Target, the bacterial FMN reductase (NADH) NtaB: MNAISKDMTRTFVPHRDDTRTLRDAFGRFATGVTVVTCDSTDGPVCITANSFSSLSLDPPLVMWAGDRNSRRFRYFQEARHFSVHVLSAEQAELCFGCSKDAFALQDIDHERCENGTPLLPDCLARFECEQHAYHDAGDHVIVIGKVLRASMADGDALTFYAGKLGQFAHQ

Starting minibinder: FKSFFDLWTDAYDDVHDYLKKYGDEIGVGEEVAIEADKALIDGIGNKALPGEVKHDGKRYQVTLKRDGDKAKAFIKREPN

Predicted structure:
């Protein structure tokens, strides 16, 4: 009996000369979208990331991964504090704004906590962190933050799946 | 791995680096092009992705698009 459905058996060995296929496979995992902020001597810095994960409740830890070769990521390696913002479905413009400009917050209203870290309003969750640990992981660095203070609000999640933004829908 | 956001971030950071070095040499209405990571070809296909960048009080329209077998960022200075 021949199946006529879509191909579910694409199998391959990752190859450094063709990273596109593995990137596509990674994209099969739907994520939220975050904006990570820190202060710097050059002003407030932001970066859009979809590598966020919770890690531990005791101590309270979160993580995200930055590209070790990104010129923007160096600000986060130098900062003692950063804030992670889980974006709502209403915040696609902020998502793209922070992707396009490390210093987009110069034109966007924000507050600062006591240690100077930029805090963005209206997100679904915000985790104000101090740097806890770094771990090298291939072409990225795992950044672990200890959560000093957290905030949350109601709303729909901004999602990223297969290279496209969307929003979560309950069954 | 470089996600779509990483590729976009890198392309625009390259634009900002170029403008830091050469922005004063771009007159209003002029357009220049810089190369972007070839992995962007996979993400952008034949679609042009426009955006705006401000640098040193000047406005620039940025378009990420395929040009032959290369990915490029086209940078055009706008009137203020």
């Amino acid at each position: 009996m021949n199946a006529i459905s879509k191909d579910m058996t694409r199998t391959f060995v990752p190859h450094r000369d063709d990273t596109r296929t593995l990137r596509d496979a990674f994209g099969r995992f739907a994520t939220g979208v975050t904006v990570v902020t820190c202060d710097s001597t050059d002003g407030p810095v932001c970066i859009t990331a979809n590598s966020f994960s919770s890690l531990s409740l005791d101590p309270p830890l979160v993580m995200w991964a930055g590209d070790r070769n990104s010129r923007r990521f160096r600000y986060f390696q130098e900062a003692r504090h950063f804030s992670v913002h889980v974006l709502s479905a209403e915040q696609a413009e902020l998502c793209f704004g922070c992707s396009k400009d490390a210093f987009a917050l110069q034109d966007i209203d924000h507050e600062r906590c006591e240690n100077g870290t930029p805090l963005l309003p209206d997100c679904l969750a915000r985790f104000e962190c101090e740097q806890h640990a770094y771990h090298d992981a291939g072409d990225h660095v795992i950044v672990i933050g200890k959560v000093l203070r957290a905030s949350m609000a109601d709303g729909d999640a901004l999602t990223f799946y297969a290279g496209k933004l969307g929003q979560f829908a309950h069954q | 791995f470089k996600s779509f956001f990483d590729l976009w971030t890198d392309a625009y950071d390259d634009v900002h680096d170029y403008l830091k070095k050469y922005g004063d040499e771009i007159g209003v209405g002029e357009e220049v092009a810089i190369e972007a990571d070839k992995a962007l070809i996979d993400g952008i296909g034949n679609k042009a992705l426009p955006g705006e960048v401000k640098h040193d009080g000047k406005r620039y329209q940025v378009t990420l698009k395929r040009d032959g077998d290369k990915a490029k960022a086209f940078i055009k200075r706008e009137p203020n």

All structures and binding effects described here were predicted by computation, and none was measured.

## Variant 1

F1R+Y12F was predicted to be neutral, so the starting design remained the reference. At the binder's N-terminus, F1 had rested against target F26 and made backbone hydrogen bonds to target D139 and H140, whereas arginine only grazed D139 and H140. In helix 1, F12 kept the contact that Y12 had made with target K100, suggesting that the hydroxyl mattered little.

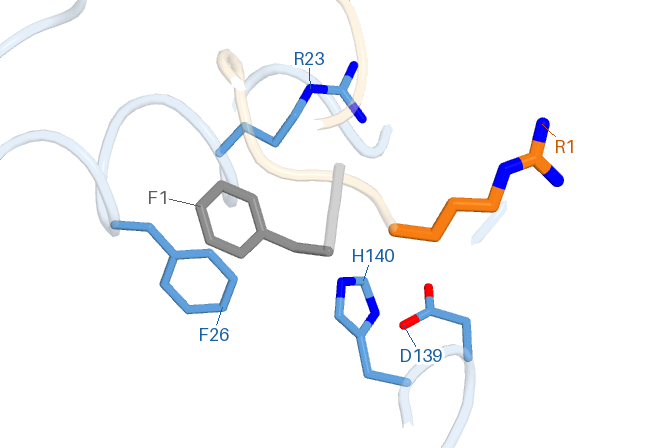
F1R near target R23, F26, D139 and H140, with the old side chain in gray, the new one in orange and target residues in blue. Throughout, dashed lines are the polar contacts of just the one model drawn; the text counts only contacts that most of the models share.

## Variant 2

Predicted affinity fell with K2E+T9K, and the pair was dropped. Binder K2 had formed a salt bridge with target D67, and T9 in helix 1 had lain against target R72. The variant could not be placed reliably. Each substitution would bring like charges together, so either could have been responsible.

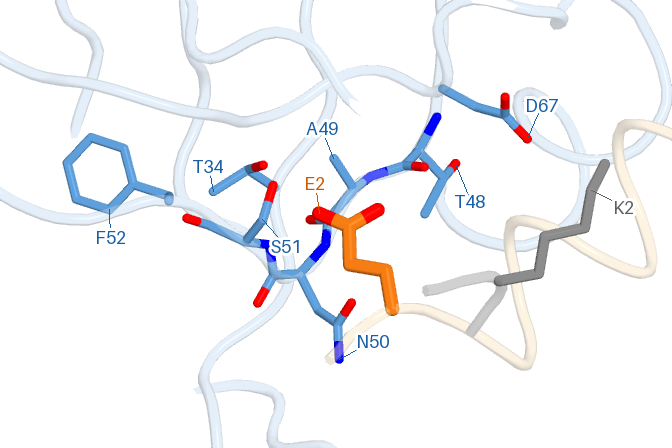
K2E, with the variant laid onto the reference pose, near target T48, N50 and D67.

## Variant 3

F1Y+F5P was predicted to be deleterious and was not kept. Binder F1 had contacted target F26, while F5 in helix 1 had sat among target V33, T48, N50, C95 and F160. No dependable binding geometry emerged. Proline would remove the ring from that pocket and could distort the helix, making it the likelier cause, though it was not tested alone.

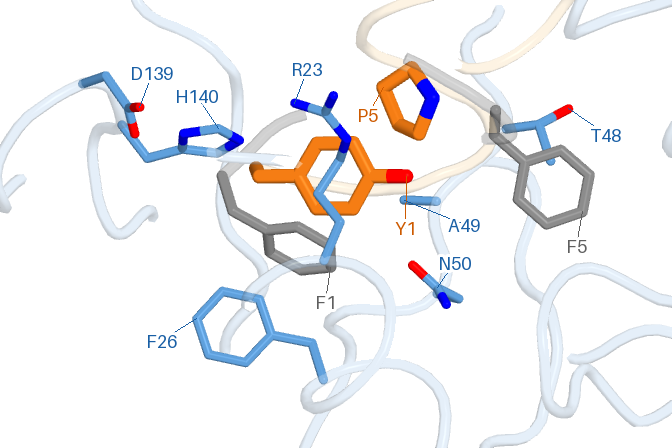
F5P and F1Y, with target F26, T48, N50, D139 and H140.

## Variant 4

F1Q+G43Y was predicted to stabilize the complex and became the reference. Binder Q1 kept the backbone hydrogen bond to target D139 but lost the contacts with F26 and H140. In helix 2, where G43 had made no steady contact, tyrosine reached target R23 and G163, and neighboring binder D42 gained a salt bridge with R23. The gains on helix 2 plausibly outweighed the N-terminal losses.

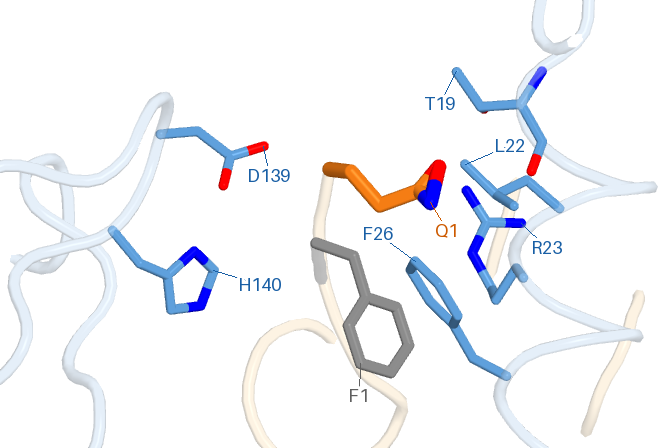
F1Q beside target R23, F26, D139 and H140.

## Variant 5

With Q1F+L49M, predicted affinity rose, and this variant became the reference. The restored binder F1 lay against target R23 and F26, while position 49 in strand 2 made no steady contact as leucine or methionine. Elsewhere, binder F4, D10 and H16 gained contacts with target F96, R71 and D101, respectively. The returning ring offered the simplest explanation, but its effect could not be separated from that of L49M.

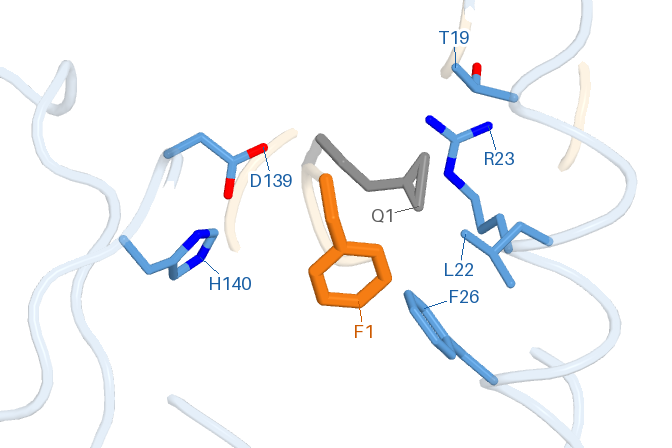
Q1F beside target R23, F26, D139 and H140.

## Variant 6

F5N+D42S was predicted to diminish binding greatly and was discarded. In the reference, binder F5 filled the pocket around target V33 and F160, and D42 in helix 2 formed salt bridges with target R20 and R23. The variant's placement was uncertain. A small polar residue in the pocket and a lost charge beside the arginines were both plausible costs.

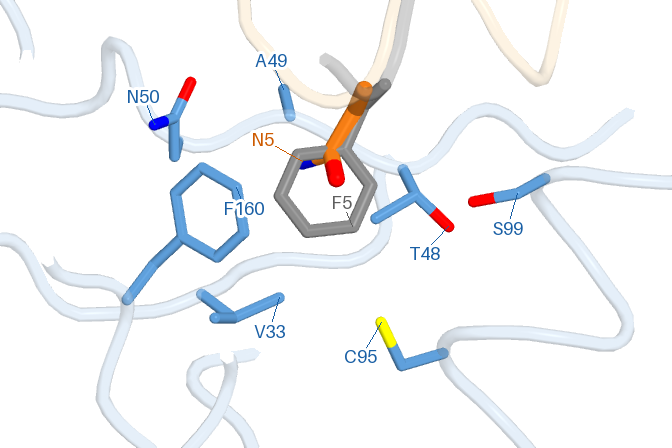
F5N among target V33, T48, N50, C95 and F160.

## Variant 7

The D10Y+Y12Q variant was expected to be a much weaker binder, so the reference stood. In helix 1, D10 had made a backbone hydrogen bond with target R71, despite lying near the like-charged target D67, and Y12 had leaned on target K100. Without a trustworthy model of the new complex, the contacts could not explain the size of the loss.

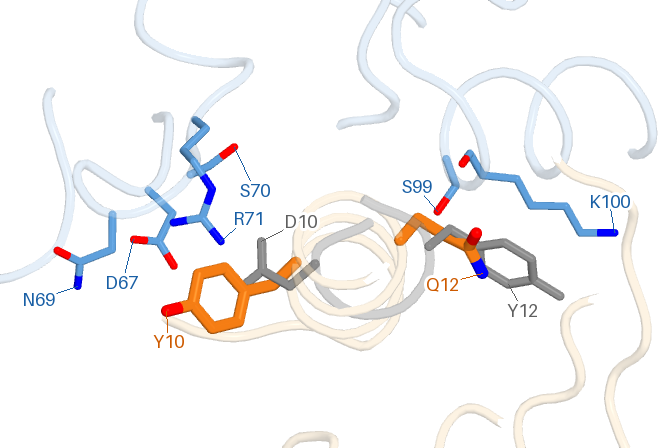
D10Y and Y12Q, with target D67, S70, R71 and K100.

## Variant 8

Y12Q+D42Y was predicted to destabilize the complex and was set aside. Binder Q12 still touched target K100, but nearby binder H16 lost its contacts with target K100 and D101. Binder Y42 spread across target R20, R23 and D24 and hydrogen-bonded to D24, giving up the salt bridges. The new contacts apparently did not make up for the lost charge pairing, the loosening along helix 1, or both.

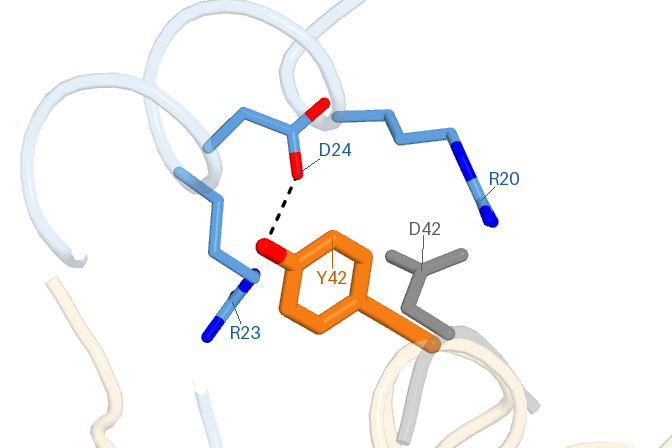
D42Y facing target R20, R23 and D24.

## Variant 9

Predicted affinity fell sharply for F5T+Y43Q, which was not carried forward. Of the target pocket that had surrounded binder F5, the shorter threonine reached only T48. Binder Q43 merely brushed target G163 and no longer covered R23. Both substitutions removed a broad aromatic surface, and either or both may have driven the decline.

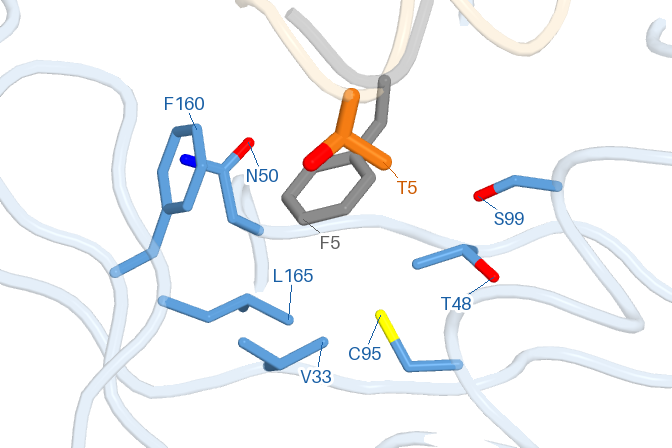
F5T among target V33, T48, N50, C95 and F160.

## Variant 10

K2G+D13F was predicted to be strongly deleterious, leaving the reference unchanged. Glycine removed the salt bridge from binder K2 to target D67, and phenylalanine removed the one from D13, in helix 1, to target R72. Binder F13 did settle against target R71, R72, Y75, A102 and F103, but the binder shifted and its F1 lost target F26 and D139. The charge pairs may have helped hold the original alignment.

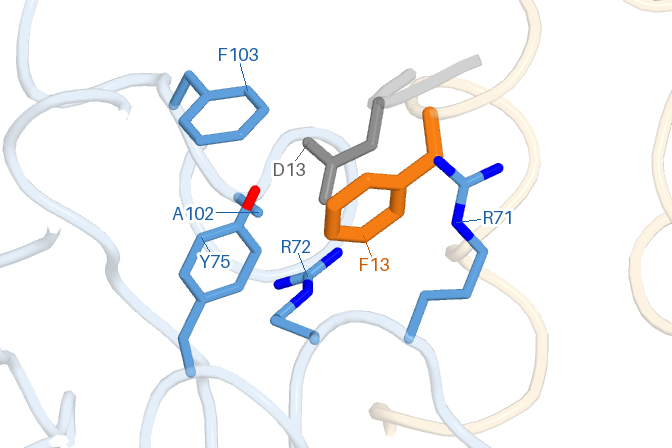
D13F, with the old binder laid onto the new pose, near target R71, R72, Y75, A102 and F103.

## Variant 11

K2Y+D10Y was expected to give a weaker binder and was not retained. Binder Y10 lay against target D67 and S70 and hydrogen-bonded to D67, replacing a like-charge pairing. Binder Y2 touched target R23 but offered no salt bridge to D67, and binder Y43 lost its contact with R23. These losses may have outweighed any local gain at position 10, although D10Y had also been part of variant 7 and could have carried its own cost.

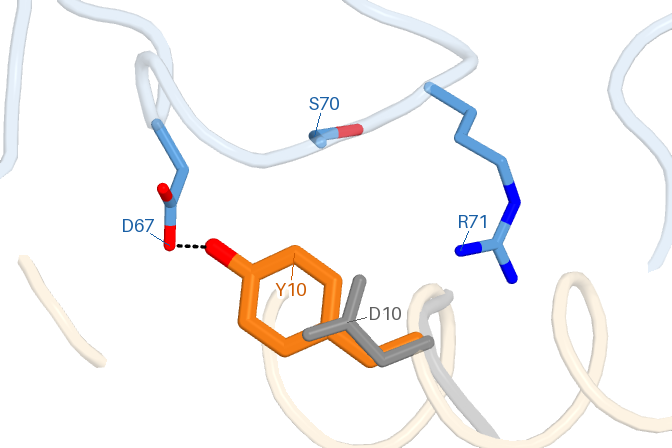
D10Y next to target D67, S70 and R71.

## Variant 12

Predicted affinity was essentially unchanged by H16W+K20D, and the reference was kept. In helix 1, W16 reproduced the histidine's hydrogen bond to the backbone of target K100 and its contact with target D101, perhaps because both rings carry an NH donor. Binder position 20 had no steady target contact with either charge.

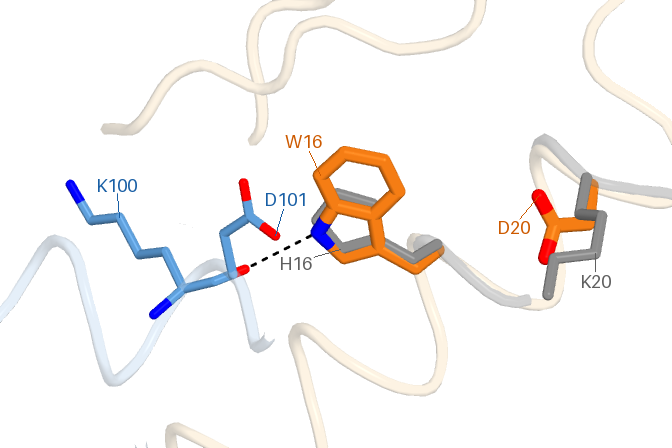
H16W and K20D, with target K100 and D101.

## Variant 13

W8L+V53I was predicted to boost binding and was adopted as the reference. In helix 1, W8 had only skimmed target F96 and S99, whereas leucine nestled against them. In strand 2, I53 reached target K100, which valine had not steadily done, and binder M49 now met target F96. The smaller residue at position 8 may have let this nonpolar patch fit more closely, but neither substitution was tested alone.

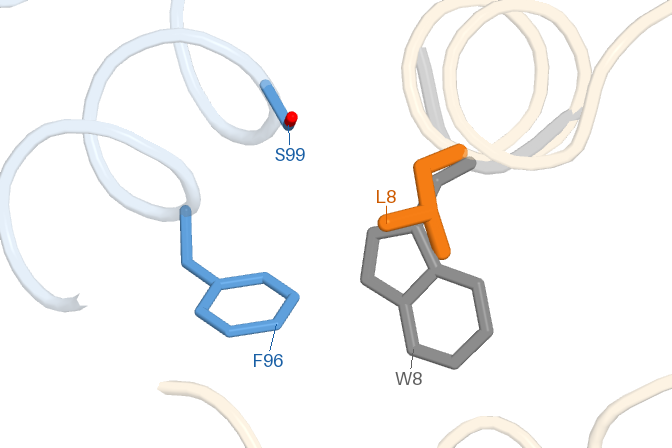
W8L beside target F96 and S99.

## Variant 14

D13P+D42S was predicted to destabilize the complex severely and was dropped. Binder D13 had paired with target R72, and binder D42 with target R20 and R23. The modelling gave no reliable arrangement for the variant. Removing both acids presumably broke those salt bridges, and a proline within helix 1 may also have disrupted its backbone.

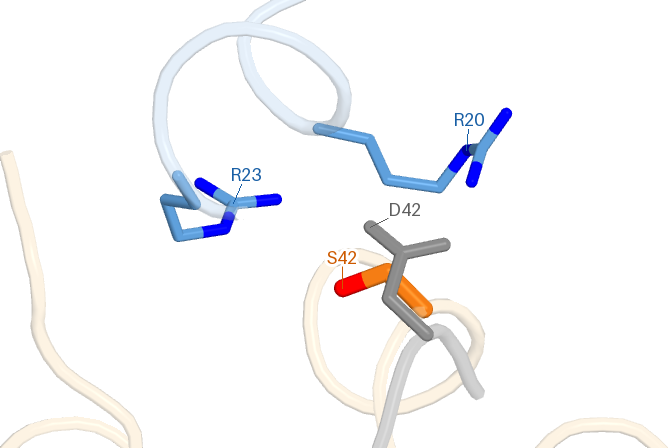
D42S facing target R20 and R23.

## Variant 15

The predicted effect of D42E+K47R was neutral, so the reference stayed. Binder E42 kept the contact with target R20 and the salt bridge with R23, but lost the bridge with R20 and approached the like-charged target D24. In a binder loop, K47 had sat near target K164, another like-charge pair, while R47 made no steady contact. Small gains and losses may have cancelled.

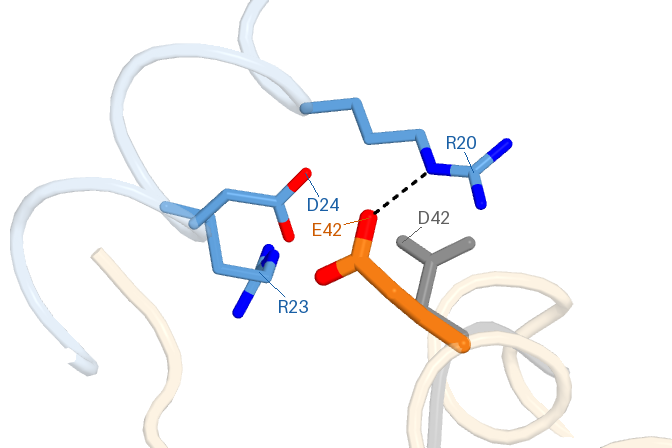
D42E facing target R20, R23 and D24.

## Final design

The best design overall was variant 13: FKSFFDLLTDAYDDVHDYLKKYGDEIGVGEEVAIEADKALIDYIGNKAMPGEIKHDGKRYQVTLKRDGDKAKAFIKREPN

It carried W8L+G43Y+L49M+V53I relative to the start, with position 1 back at phenylalanine. It was expected to be a much stronger binder than the starting design, and its interface was modelled with confidence.

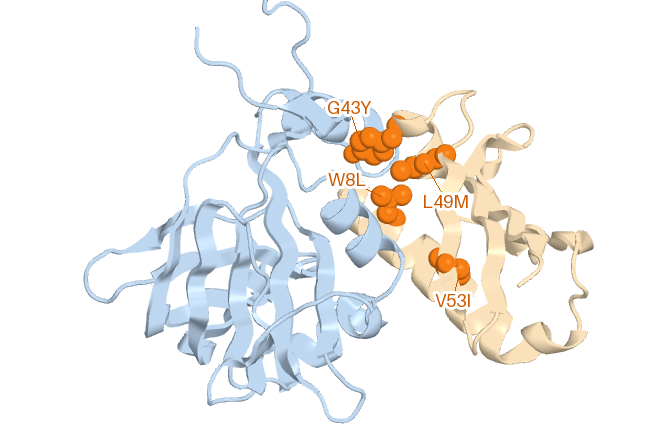
The final complex, with the target in pale blue, the binder in pale orange and side chains that differ from the start as orange spheres.

## What the predictions favored

The predictions favored nonpolar anchors supported by charge pairs. Binder F5 occupied the pocket formed by target V33, T48, N50, C95 and F160, with binder F4 also against F160. The preferred combination added leucine at 8 and methionine at 49 against target F96, isoleucine at 53 against target K100, and tyrosine at 43 against target R23 and G163. Because substitutions came in pairs, individual contributions remained inferences.

Around these anchors, the favored binder offered a positive K2 to target D67 and acids to the target's arginines: D13 to R72, D14 and D17 to R71, and D42 to R20 and R23. Phenylalanine at 12, tryptophan at 16 and glutamate at 42 appeared tolerable. Position 1 also accepted change, although the best design kept a ring against target F26.

The predictions argued against small or polar residues at binder position 5, proline in helix 1, and loss of charge at 2, 13 or 42, even when an aromatic replacement made new contacts. Variants with tyrosine at 10 or glutamine at 12 were also consistently predicted to bind more weakly.